Target, a dinitrogenase iron-molybdenum cofactor biosynthesis domain-containing protein from Desulfovibrionaceae: MKIAVAARKKNNTYMVEPVFGRADLFVLVEENGNDRVVIENPYRDDTEAAGRKVAQWLIQEGVTTVLCGDVGAKTRFYLSEGGIFSGIGYDGTVDEALARFAAS

Starting binder, a nanobody (VHH): QVQLQESGGGLVQAGGSLRVSCAASGRTISDYTMAWFRQAPGKEREFLAAMSSKGSTNYGDSVRGRFTISRDYAKNSVDLQLDGLRPEDTAVYYCAAERYELRTGRDDLFDYWGQGTQVTVSS

Co-folded model of the target and the binder:
Amino acid sequence: MKIAVAARKKNNTYMVEPVFGRADLFVLVEENGNDRVVIENPYRDDTEAAGRKVAQWLIQEGVTTVLCGDVGAKTRFYLSEGGIFSGIGYDGTVDEALARFAAS
Amino acid sequence: QVQLQESGGGLVQAGGSLRVSCAASGRTISDYTMAWFRQAPGKEREFLAAMSSKGSTNYGDSVRGRFTISRDYAKNSVDLQLDGLRPEDTAVYYCAAERYELRTGRDDLFDYWGQGTQVTVSS
């Protein structure tokens, strides 16, 4: 029910982050609305297991879909075990990524 | 594009109260996270309070219980009530807006800023 887009803010625009575990932010979107909620990635600077820690955290946030440039194979597996679909190969703005996903 | 104008700053004695207001134009505030920050000379900008477009509030630790953020949709404004003021509250107070709901007080995430209003608290 909830999409998380790995993001950073650049030039007043939220852009898709290329690397899941190091993303600055996540933009959370409920399926039923236009609400955009920005949360900081608390693990972006961790020296170990950032991807797994982020995955665990997003599972706890009730996320069901992640959109990102790339997510490592181990982390994609962990996300899927927690019921999270990993959409990779996204770039551009967060709004462009959400539109592309909705059309898929 | 929303434009923001703060008002209500001034000189107040310690222990006193003051209400600062942020009038918005160009867009309705109902679509924005609205926030207040402050900056004293030589210090980094400090997050004070935010209210999401849905009315959820978040306060900085240093002001929790003393400051209250509120919206006036009819006036398209957001206010910060400053109670129990202390000399260390002396600063320029800034209003800021961001279209997304923010669960963080990071100032680099706010796109729109007012010019600030000076609050000076005397002992």
């Amino acid at each position: 029910m909830k999409i998380a887009v790995a993001a950073r803010k650049k030039n007043n625009t939220y852009m898709v982050e290329p690397v899941f575990g190091r993303a600055d932010l996540f933009v959370l979107v409920e399926e039923n609305g236009n609400d955009r909620v920005v949360i900081e990635n608390p693990y972006r600077d961790d020296t170990e297991a950032a991807g797994r820690k982020v995955a665990q955290w997003l599972i706890q946030e009730g996320v069901t879909t992640v959109l990102c440039g790339d997510v490592g194979a181990k982390t994609r597996f962990y996300l899927s075990e927690g019921g999270i679909f990993s959409g990779i190969g996204y770039d551009g703005t967060v709004d462009e990524a959400l539109a592309r996903f909705a059309a898929s | 594009q929303v434009q923001l104008q703060e008002s209500g700053g001034g000189l107040v004695q310690a222990g006193g109260s003051l209400r600062v207001s942020c009038a918005a134009s160009g867009r309705t505030i109902s679509d924005y996270t609205m926030a207040w920050f402050r900056q004293a000379p030589g210090k980094e900008r400090e997050f004070l309070a935010a209210m999401s477009s849905k009315g959820s509030t978040n306060y900085g630790d240093s002001v929790r219980g003393r400051f209250t953020i509120s919206r006036d949709y009819a006036k398209n404004s957001v206010d910060l009530q400053l109670d129990g003021l202390r000399p260390e509250d002396t600063a320029v107070y800034y209003c800021a807006a961001e279209r997304y709901e923010l669960r963080t007080g990071r100032d680099d995430l706010f796109d729109y800023w007012g010019q600030g209003t000076q609050v000076t608290v005397s002992s």

The site lay mainly on the target's strands: the stretch from R36 to E40, together with K9, Y14, D24 and L25. Target N12 and D35 contributed from loops, and E61 from a helix. The nanobody bound chiefly through CDR3, whose backbone paired with the target strand, while its CDR2 residue K54 formed a salt bridge with target D35. Residues are numbered sequentially along each chain, without an antibody numbering scheme.

All structures and binding effects described here were computed, and none was measured in a laboratory. Each variant carried a few replacements in the binder and was compared with the parent sequence, the best design up to that point.

## Variant 1: positions 100, 101 and 103

If Y100W, E101Y and R103Y were made together, the binder was predicted to bind worse. In CDR3, W100 kept most of the tyrosine's packing but lost target V27, and Y101 lost a backbone hydrogen bond to target R36. Y103 still lay against target V37, but gave up the arginine's salt bridge to E61, backbone bond to V38 and packing on I39. The larger rings may have fitted poorly along the strand, and the starting design remained the parent sequence.

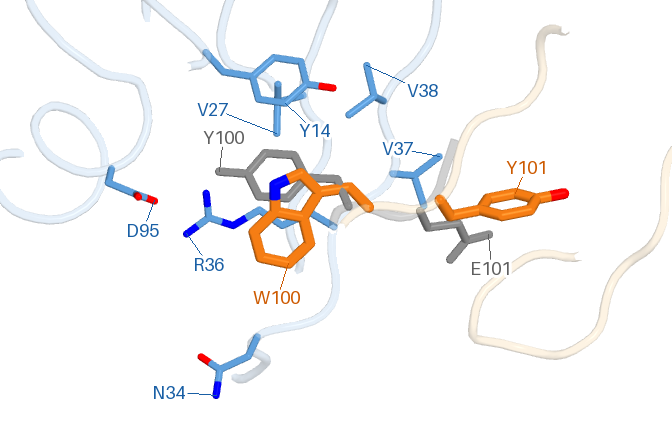
Y100W and E101Y near target Y14, R36, V37 and V38, with old side chains in gray, new ones in orange and target residues in blue. Here and below, any dashes link polar atoms that lie close in one sampled model; the text counts only contacts that most of the models share.

## Variant 2: positions 100 and 104

Were the binder to take on Y100E and T104V, the expected result would be about the same binding. E100 traded contact with target V27 for a salt bridge to R36. V104 still packed on target E40 but lacked threonine's hydroxyl for a hydrogen bond. Binder E101 also lost its backbone bond to R36, and R106 its packing on E40. Gains and losses may have cancelled, and neither replacement was kept.

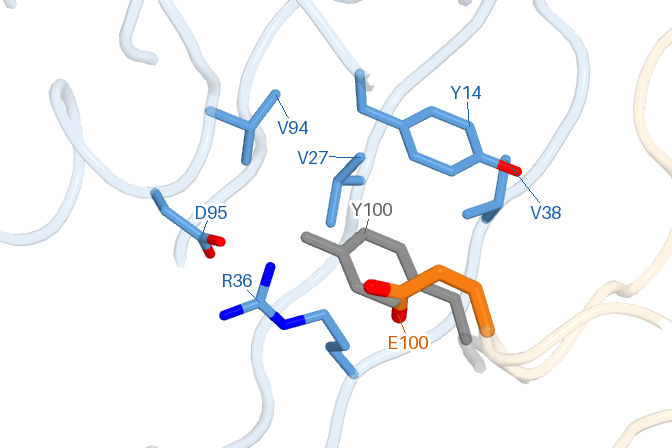
Y100E beside target Y14, V27, R36 and V38.

## Variant 3: positions 29 and 101

Relative to the parent sequence, I29V with E101V strengthened the predicted association. Position 29, in CDR1, had no steady target contact with either residue. V101 reproduced the glutamate's backbone bonds to target R36 and V38 and its packing on V37, so the contacts did not explain the gain. Valine does favor an extended backbone and suits a hydrophobic neighbor, which may have helped. Both replacements were carried forward.

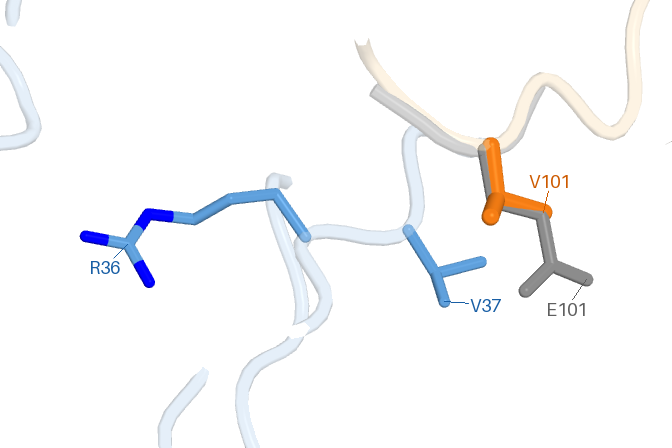
E101V next to target R36 and V37.

## Variant 4: positions 32, 100 and 105

Y32F, Y100E and G105Y together seemed to help modelled binding greatly. E100 packed on target Y14 and V38 and formed a salt bridge with R36, where tyrosine had only packed, and it gave up V27. Binder E98 gained packing on Y14, while V101 lost its backbone bond to R36.

Neither position 32 in CDR1 nor 105 in CDR3 touched the target steadily, before or after, though replacing a flexible glycine may have steadied the loop. Y100E had brought no net gain alongside T104V, so it could not take the credit alone. This variant became the parent sequence.

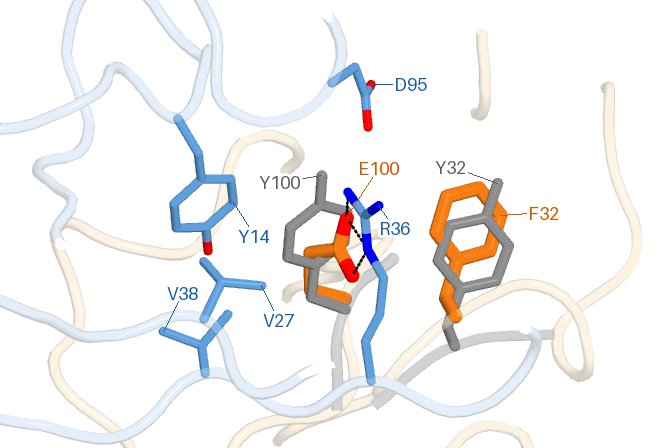
Y100E and Y32F, shown with target Y14, V27, R36 and V38.

## Variant 5: positions 102, 103 and 111

L102E, R103V and D111E made the binder far worse in the prediction, and no reliable bound structure emerged. In the parent, L102 had packed on target V38, R103 had paired with target E61, and D111 with target K9. Placing a charge beside a hydrophobic valine while removing a salt bridge was a plausible cause. The variant was dropped.

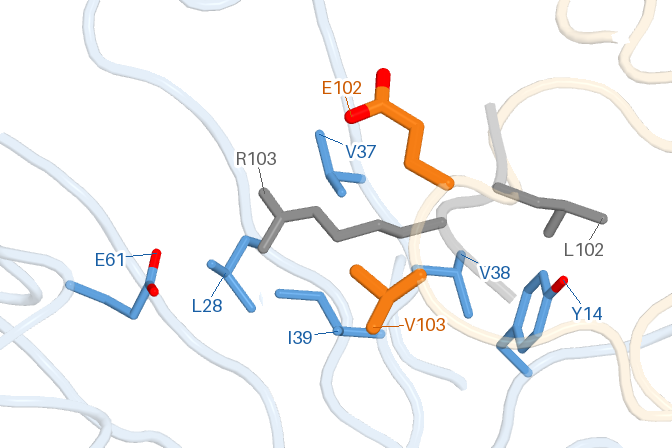
R103V and L102E near target V37, V38, I39 and E61.

## Variant 6: positions 102, 109 and 111

With L102Y, L109Y and D111S, the binder was expected to bind far worse, and none was retained. Y102 added packing and a hydrogen bond on target Y14. Y109 reached target E40 with a hydrogen bond but stopped packing on K9, and S111 exchanged the K9 salt bridge for hydrogen bonds to K9 and N12.

Meanwhile, binder E98 lost its packing on Y14, V101 its packing on V37, and T104 its hydrogen bond to E40. The bulky tyrosines may have made their new contacts by displacing their neighbors.

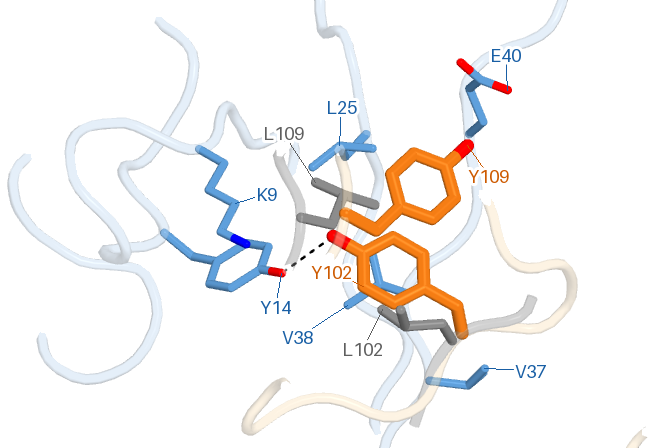
L102Y and L109Y among target K9, Y14, V38 and E40.

## Variant 7: positions 98, 108 and 111

Taking on E98G, D108E and D111T resulted in a large predicted loss, leaving the binder's placement uncertain. Binder E98 and D111 had both formed salt bridges with target K9, and E98 had also engaged Y14, whereas D108 only grazed K9. Glycine and threonine could supply no negative charge, which probably left the lysine poorly matched. The parent sequence was unchanged.

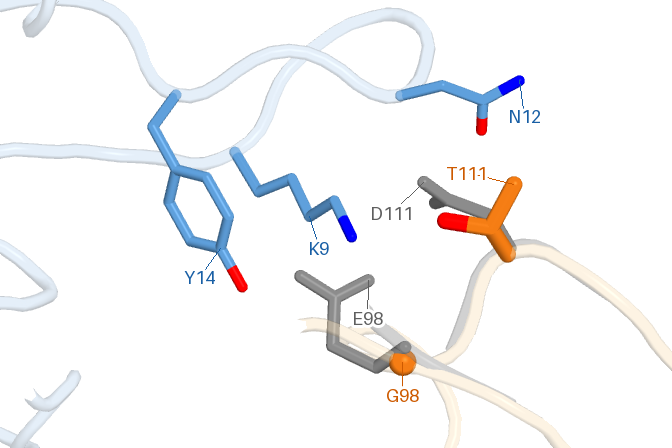
D111T and E98G laid onto the parent's pose, with target K9, N12 and Y14.

## Variant 8: positions 103, 104 and 111

Compared with the parent sequence, R103T, T104S and D111S weakened the computed association. T103 still hydrogen-bonded to the backbone of target V38, but lost the arginine's contacts with I39 and E61. S104 preserved the contacts with target E40, on which binder R106 now packed too, and S111 held target K9 by a hydrogen bond. Small polar residues apparently did not make up for the lost charge pairs, and the variant was set aside.

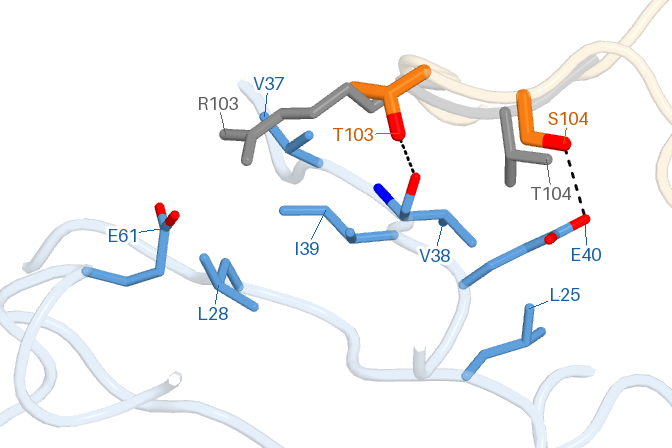
R103T and T104S beside target V38, I39, E40 and E61.

## Variant 9: positions 102, 106 and 111

L102F, R106D and D111E appeared to hurt predicted binding severely and were rejected. No dependable complex was obtained. Binder R106 had formed salt bridges with target D24 and E40, so an aspartate there would probably be repelled, despite the nearby target R44. The phenylalanine may also have crowded target V38.

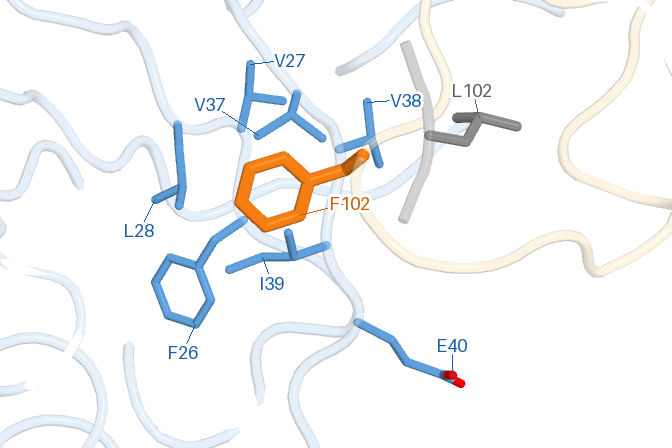
L102F laid onto the parent's pose, near target V37, V38 and I39.

## Variant 10: positions 98 and 103

E98N and R103K made the binder bind far worse in the model. Neutral N98 only brushed target K9 and Y14, which glutamate had held closely. K103 kept the backbone bond to target V38 and packed on V37 and I39, but made no salt bridge to E61 despite its positive charge. Binder E100 also lost its salt bridge to target R36, although V101 regained its backbone bond there. The lost charge pairs offered a likely explanation, and the parent sequence stayed.

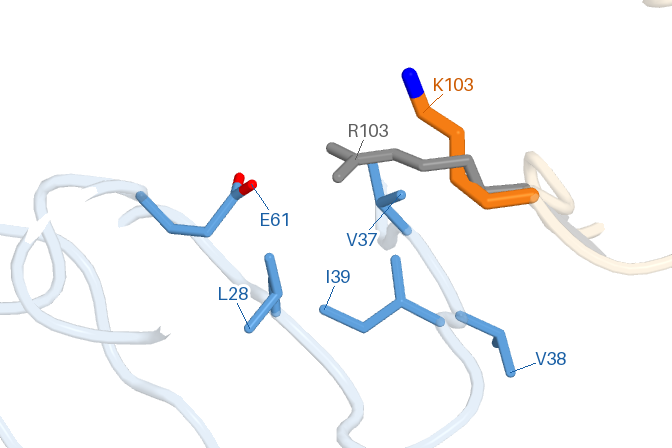
R103K with target V37, V38, I39 and E61.

## Variant 11: positions 104 and 111

If T104N and D111E were introduced, the binder was predicted to bind about equally well. N104 packed on target E40 and hydrogen-bonded to its backbone, and binder R106 gained packing there. E111 still rested on target N12 but lost the salt bridge to K9. That bridge therefore looked dispensable here, perhaps because binder E98 still paired with the lysine. With no clear gain, the variant was not adopted.

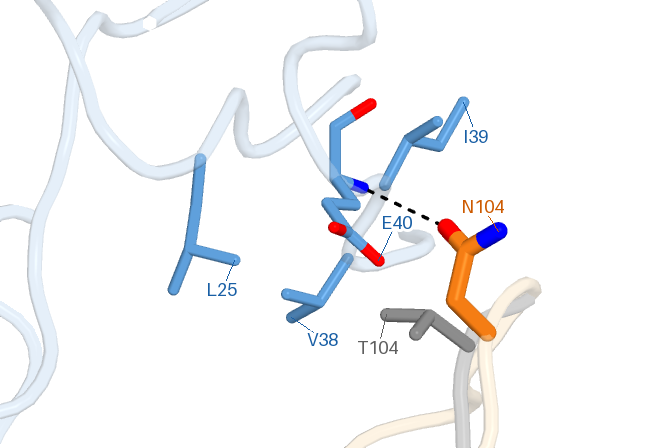
T104N near target V38, I39 and E40.

## Variant 12: positions 106, 109 and 110

Were R106W, L109V and F110M introduced, the expected result would be a large loss of binding. The model could not settle on a pose. Tryptophan lacked the charge with which binder R106 had engaged target D24 and E40, and valine may have been too short to copy L109's packing on target K9. Binder F110 had only skimmed K9. None was carried forward.

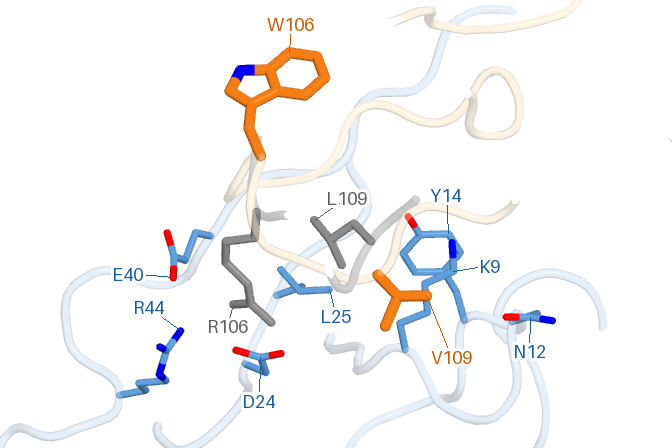
R106W and L109V laid onto the parent's pose, with target K9, D24, L25 and E40.

## Variant 13: positions 103, 106 and 110

Against the parent sequence, R103K, R106G and F110A greatly weakened the predicted association, and the variant was discarded. There was no trustworthy pose to inspect. Both binder arginines that had faced the target's acidic D24, E40 and E61 were gone, a likely cause. Shrinking F110 may also have removed support within the nanobody.

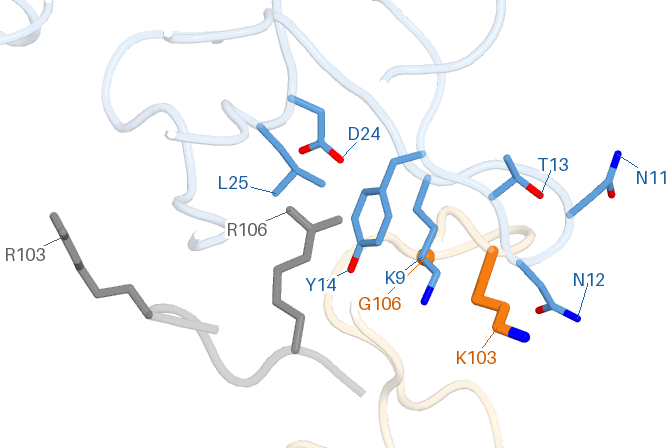
R103K and R106G laid onto the parent's pose, with target K9, Y14, D24 and L25.

## Variant 14: positions 102 and 109

L102M with L109M seemed to hurt computed binding badly. M102 made only glancing contact with target V37 and V38, where leucine had packed on V38. M109 kept its backbone bond to target K9, but its packing moved to L25 and V38. Binder V101 lost its packing on V37, T104's hydrogen bond shifted to the backbone of target E40, and R106 gained packing on E40.

Since both replacements were hydrophobic, leucine's branched shape appeared to matter at one or both positions. The leucines stayed.

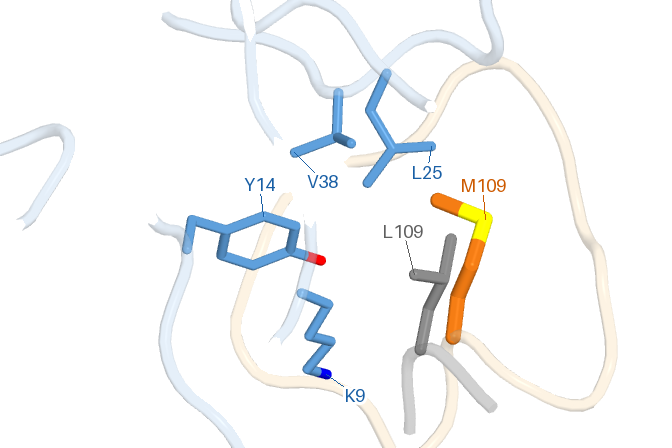
L109M among target K9, Y14, L25 and V38.

## Variant 15: positions 98, 108 and 109

E98W, D108V and L109I made the binder a far poorer predicted partner, with no well-defined complex. All three positions had lain near target K9. The variant removed negative charges there, including E98's salt bridge, and altered the branching of the side chain that packed on the lysine. A more hydrophobic surface probably suited this charged spot badly, and the parent sequence stood.

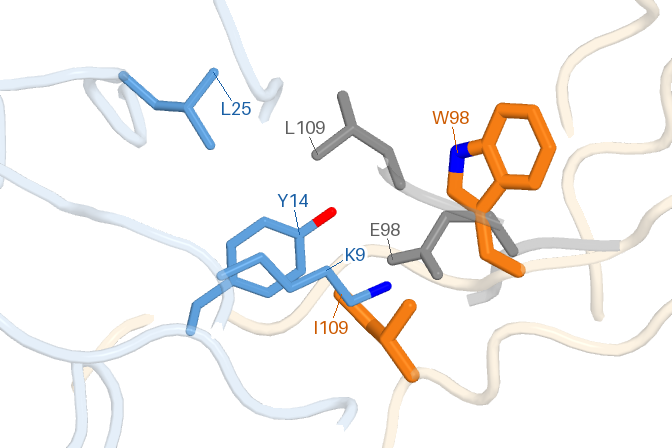
E98W and L109I laid onto the parent's pose, with target K9, Y14 and L25.

## Variant 16: positions 98, 108 and 111

Given E98D, D108N and D111A, the binder was expected to bind far worse. D98 retained the glutamate's contacts with target K9 and Y14, and N108 grazed K9 as before. A111 packed on target N12 without a salt bridge to K9, and binder R106 lost its bridge to target E40. These changes only partly explained so large a drop, though reduced negative charge around K9 may have contributed. The variant was not kept.

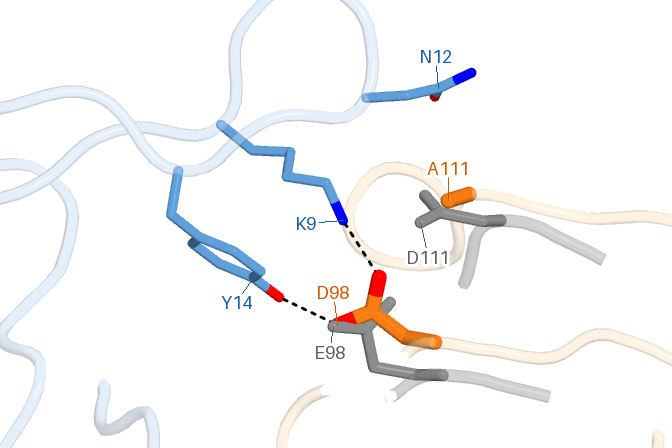
E98D and D111A beside target K9, N12 and Y14.

## Variant 17: positions 100 and 104

Adopting E100F and T104I would bring a loss of binding, according to the prediction. F100 packed on target Y14, V27, R36 and V38, as the original tyrosine had, but gave up the R36 salt bridge. I104 packed on target E40 without a hydrogen bond. Binder R99 gained a salt bridge to target D95, and V101 a backbone bond to R36. These gains apparently did not offset the polar contacts lost, so the parent sequence was retained.

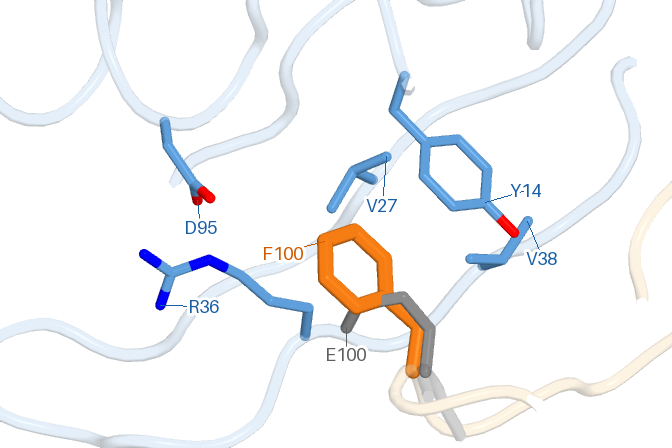
E100F with target Y14, V27, R36, V38 and D95.

## Variant 18: positions 54, 98 and 111

Relative to the parent sequence, K54R, E98D and D111Q sharply weakened the modelled association. In CDR2, R54 maintained the salt bridge to target D35. The shorter D98 still paired with target K9 but this time lost Y14, and neutral Q111 kept only its packing on target N12. Binder D108 also came close to the like-charged target D24. A looser fit around K9 and Y14 may have been responsible, and the variant was dropped.

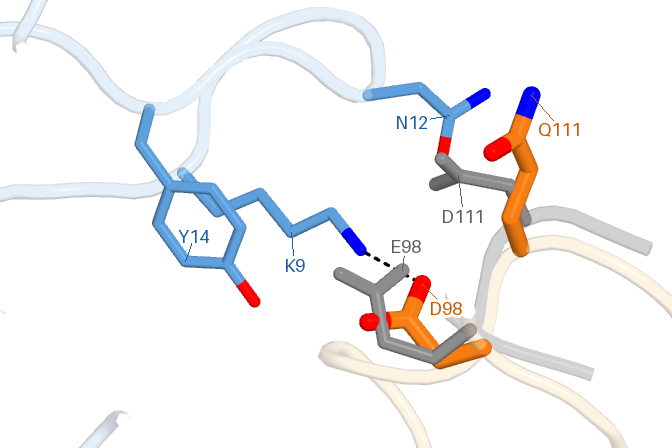
E98D and D111Q near target K9, N12 and Y14.

## Variant 19: positions 98, 110 and 111

E98K, F110L and D111R appeared highly damaging to predicted binding, and no convincing pose was found. Both binder residues that had formed salt bridges with target K9 were now positive and would probably repel it. The role of F110L, at the fringe of the contact, was unclear. The parent sequence was kept.

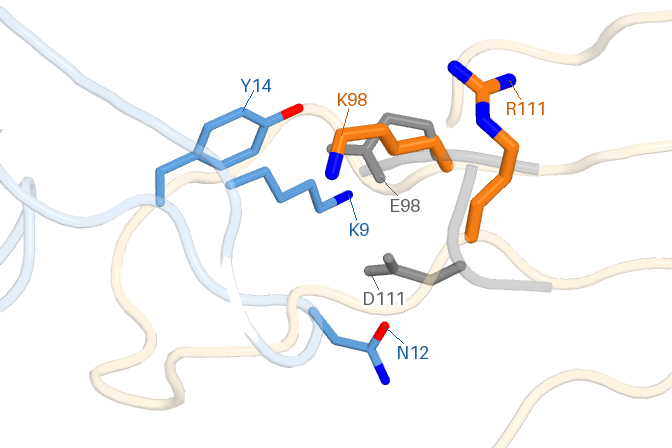
E98K and D111R laid onto the parent's pose, with target K9, N12 and Y14.

## What the predictions favored

The best design was variant 4, carrying I29V, Y32F, Y100E, E101V and G105Y. It had a confidently modelled interface and was predicted to bind far better than the starting nanobody.

Final sequence: QVQLQESGGGLVQAGGSLRVSCAASGRTVSDFTMAWFRQAPGKEREFLAAMSSKGSTNYGDSVRGRFTISRDYAKNSVDLQLDGLRPEDTAVYYCAAEREVLRTYRDDLFDYWGQGTQVTVSS

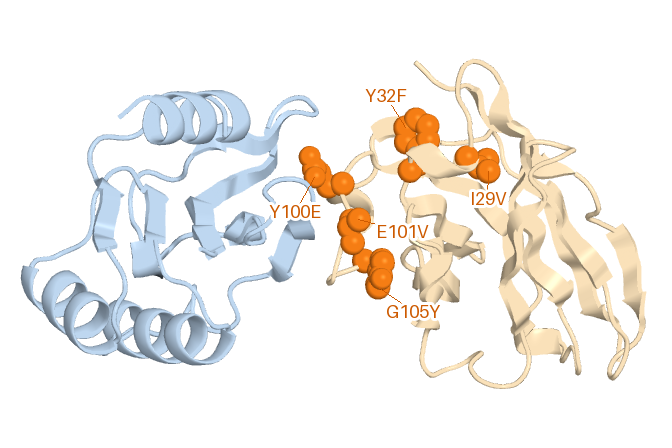
The whole final complex, with the target in pale blue, the binder in pale orange and side chains that differ from the start as orange spheres.

The predictions favored a CDR3 that paired its backbone with target V38 and met the surrounding charges with opposite ones. On the binder, this meant glutamate at 98 for target K9 and Y14, glutamate at 100 for R36, arginine at 103 for E61, and arginine at 106 for D24 and E40. Binder K54 and D111 added salt bridges to D35 and K9, although D111's could be spared in one variant. Between the charges, the preferred residues were valine at 101 against target V37, leucines at 102 and 109 against V38 and K9, and a small hydrogen-bonding residue at 104 beside E40. Binder V29, F32 and Y105 accompanied the gains without steady target contact.

Because replacements always came in groups, these preferences remained inferences. The predictions argued against reversing charges, stripping acidic residues from around target K9, and putting aromatic rings in place of the leucines. Even conservative replacements such as E98D, R103K and L102M appeared only in much poorer variants, suggesting that this target called for the right length and shape of side chain as well as the right charge.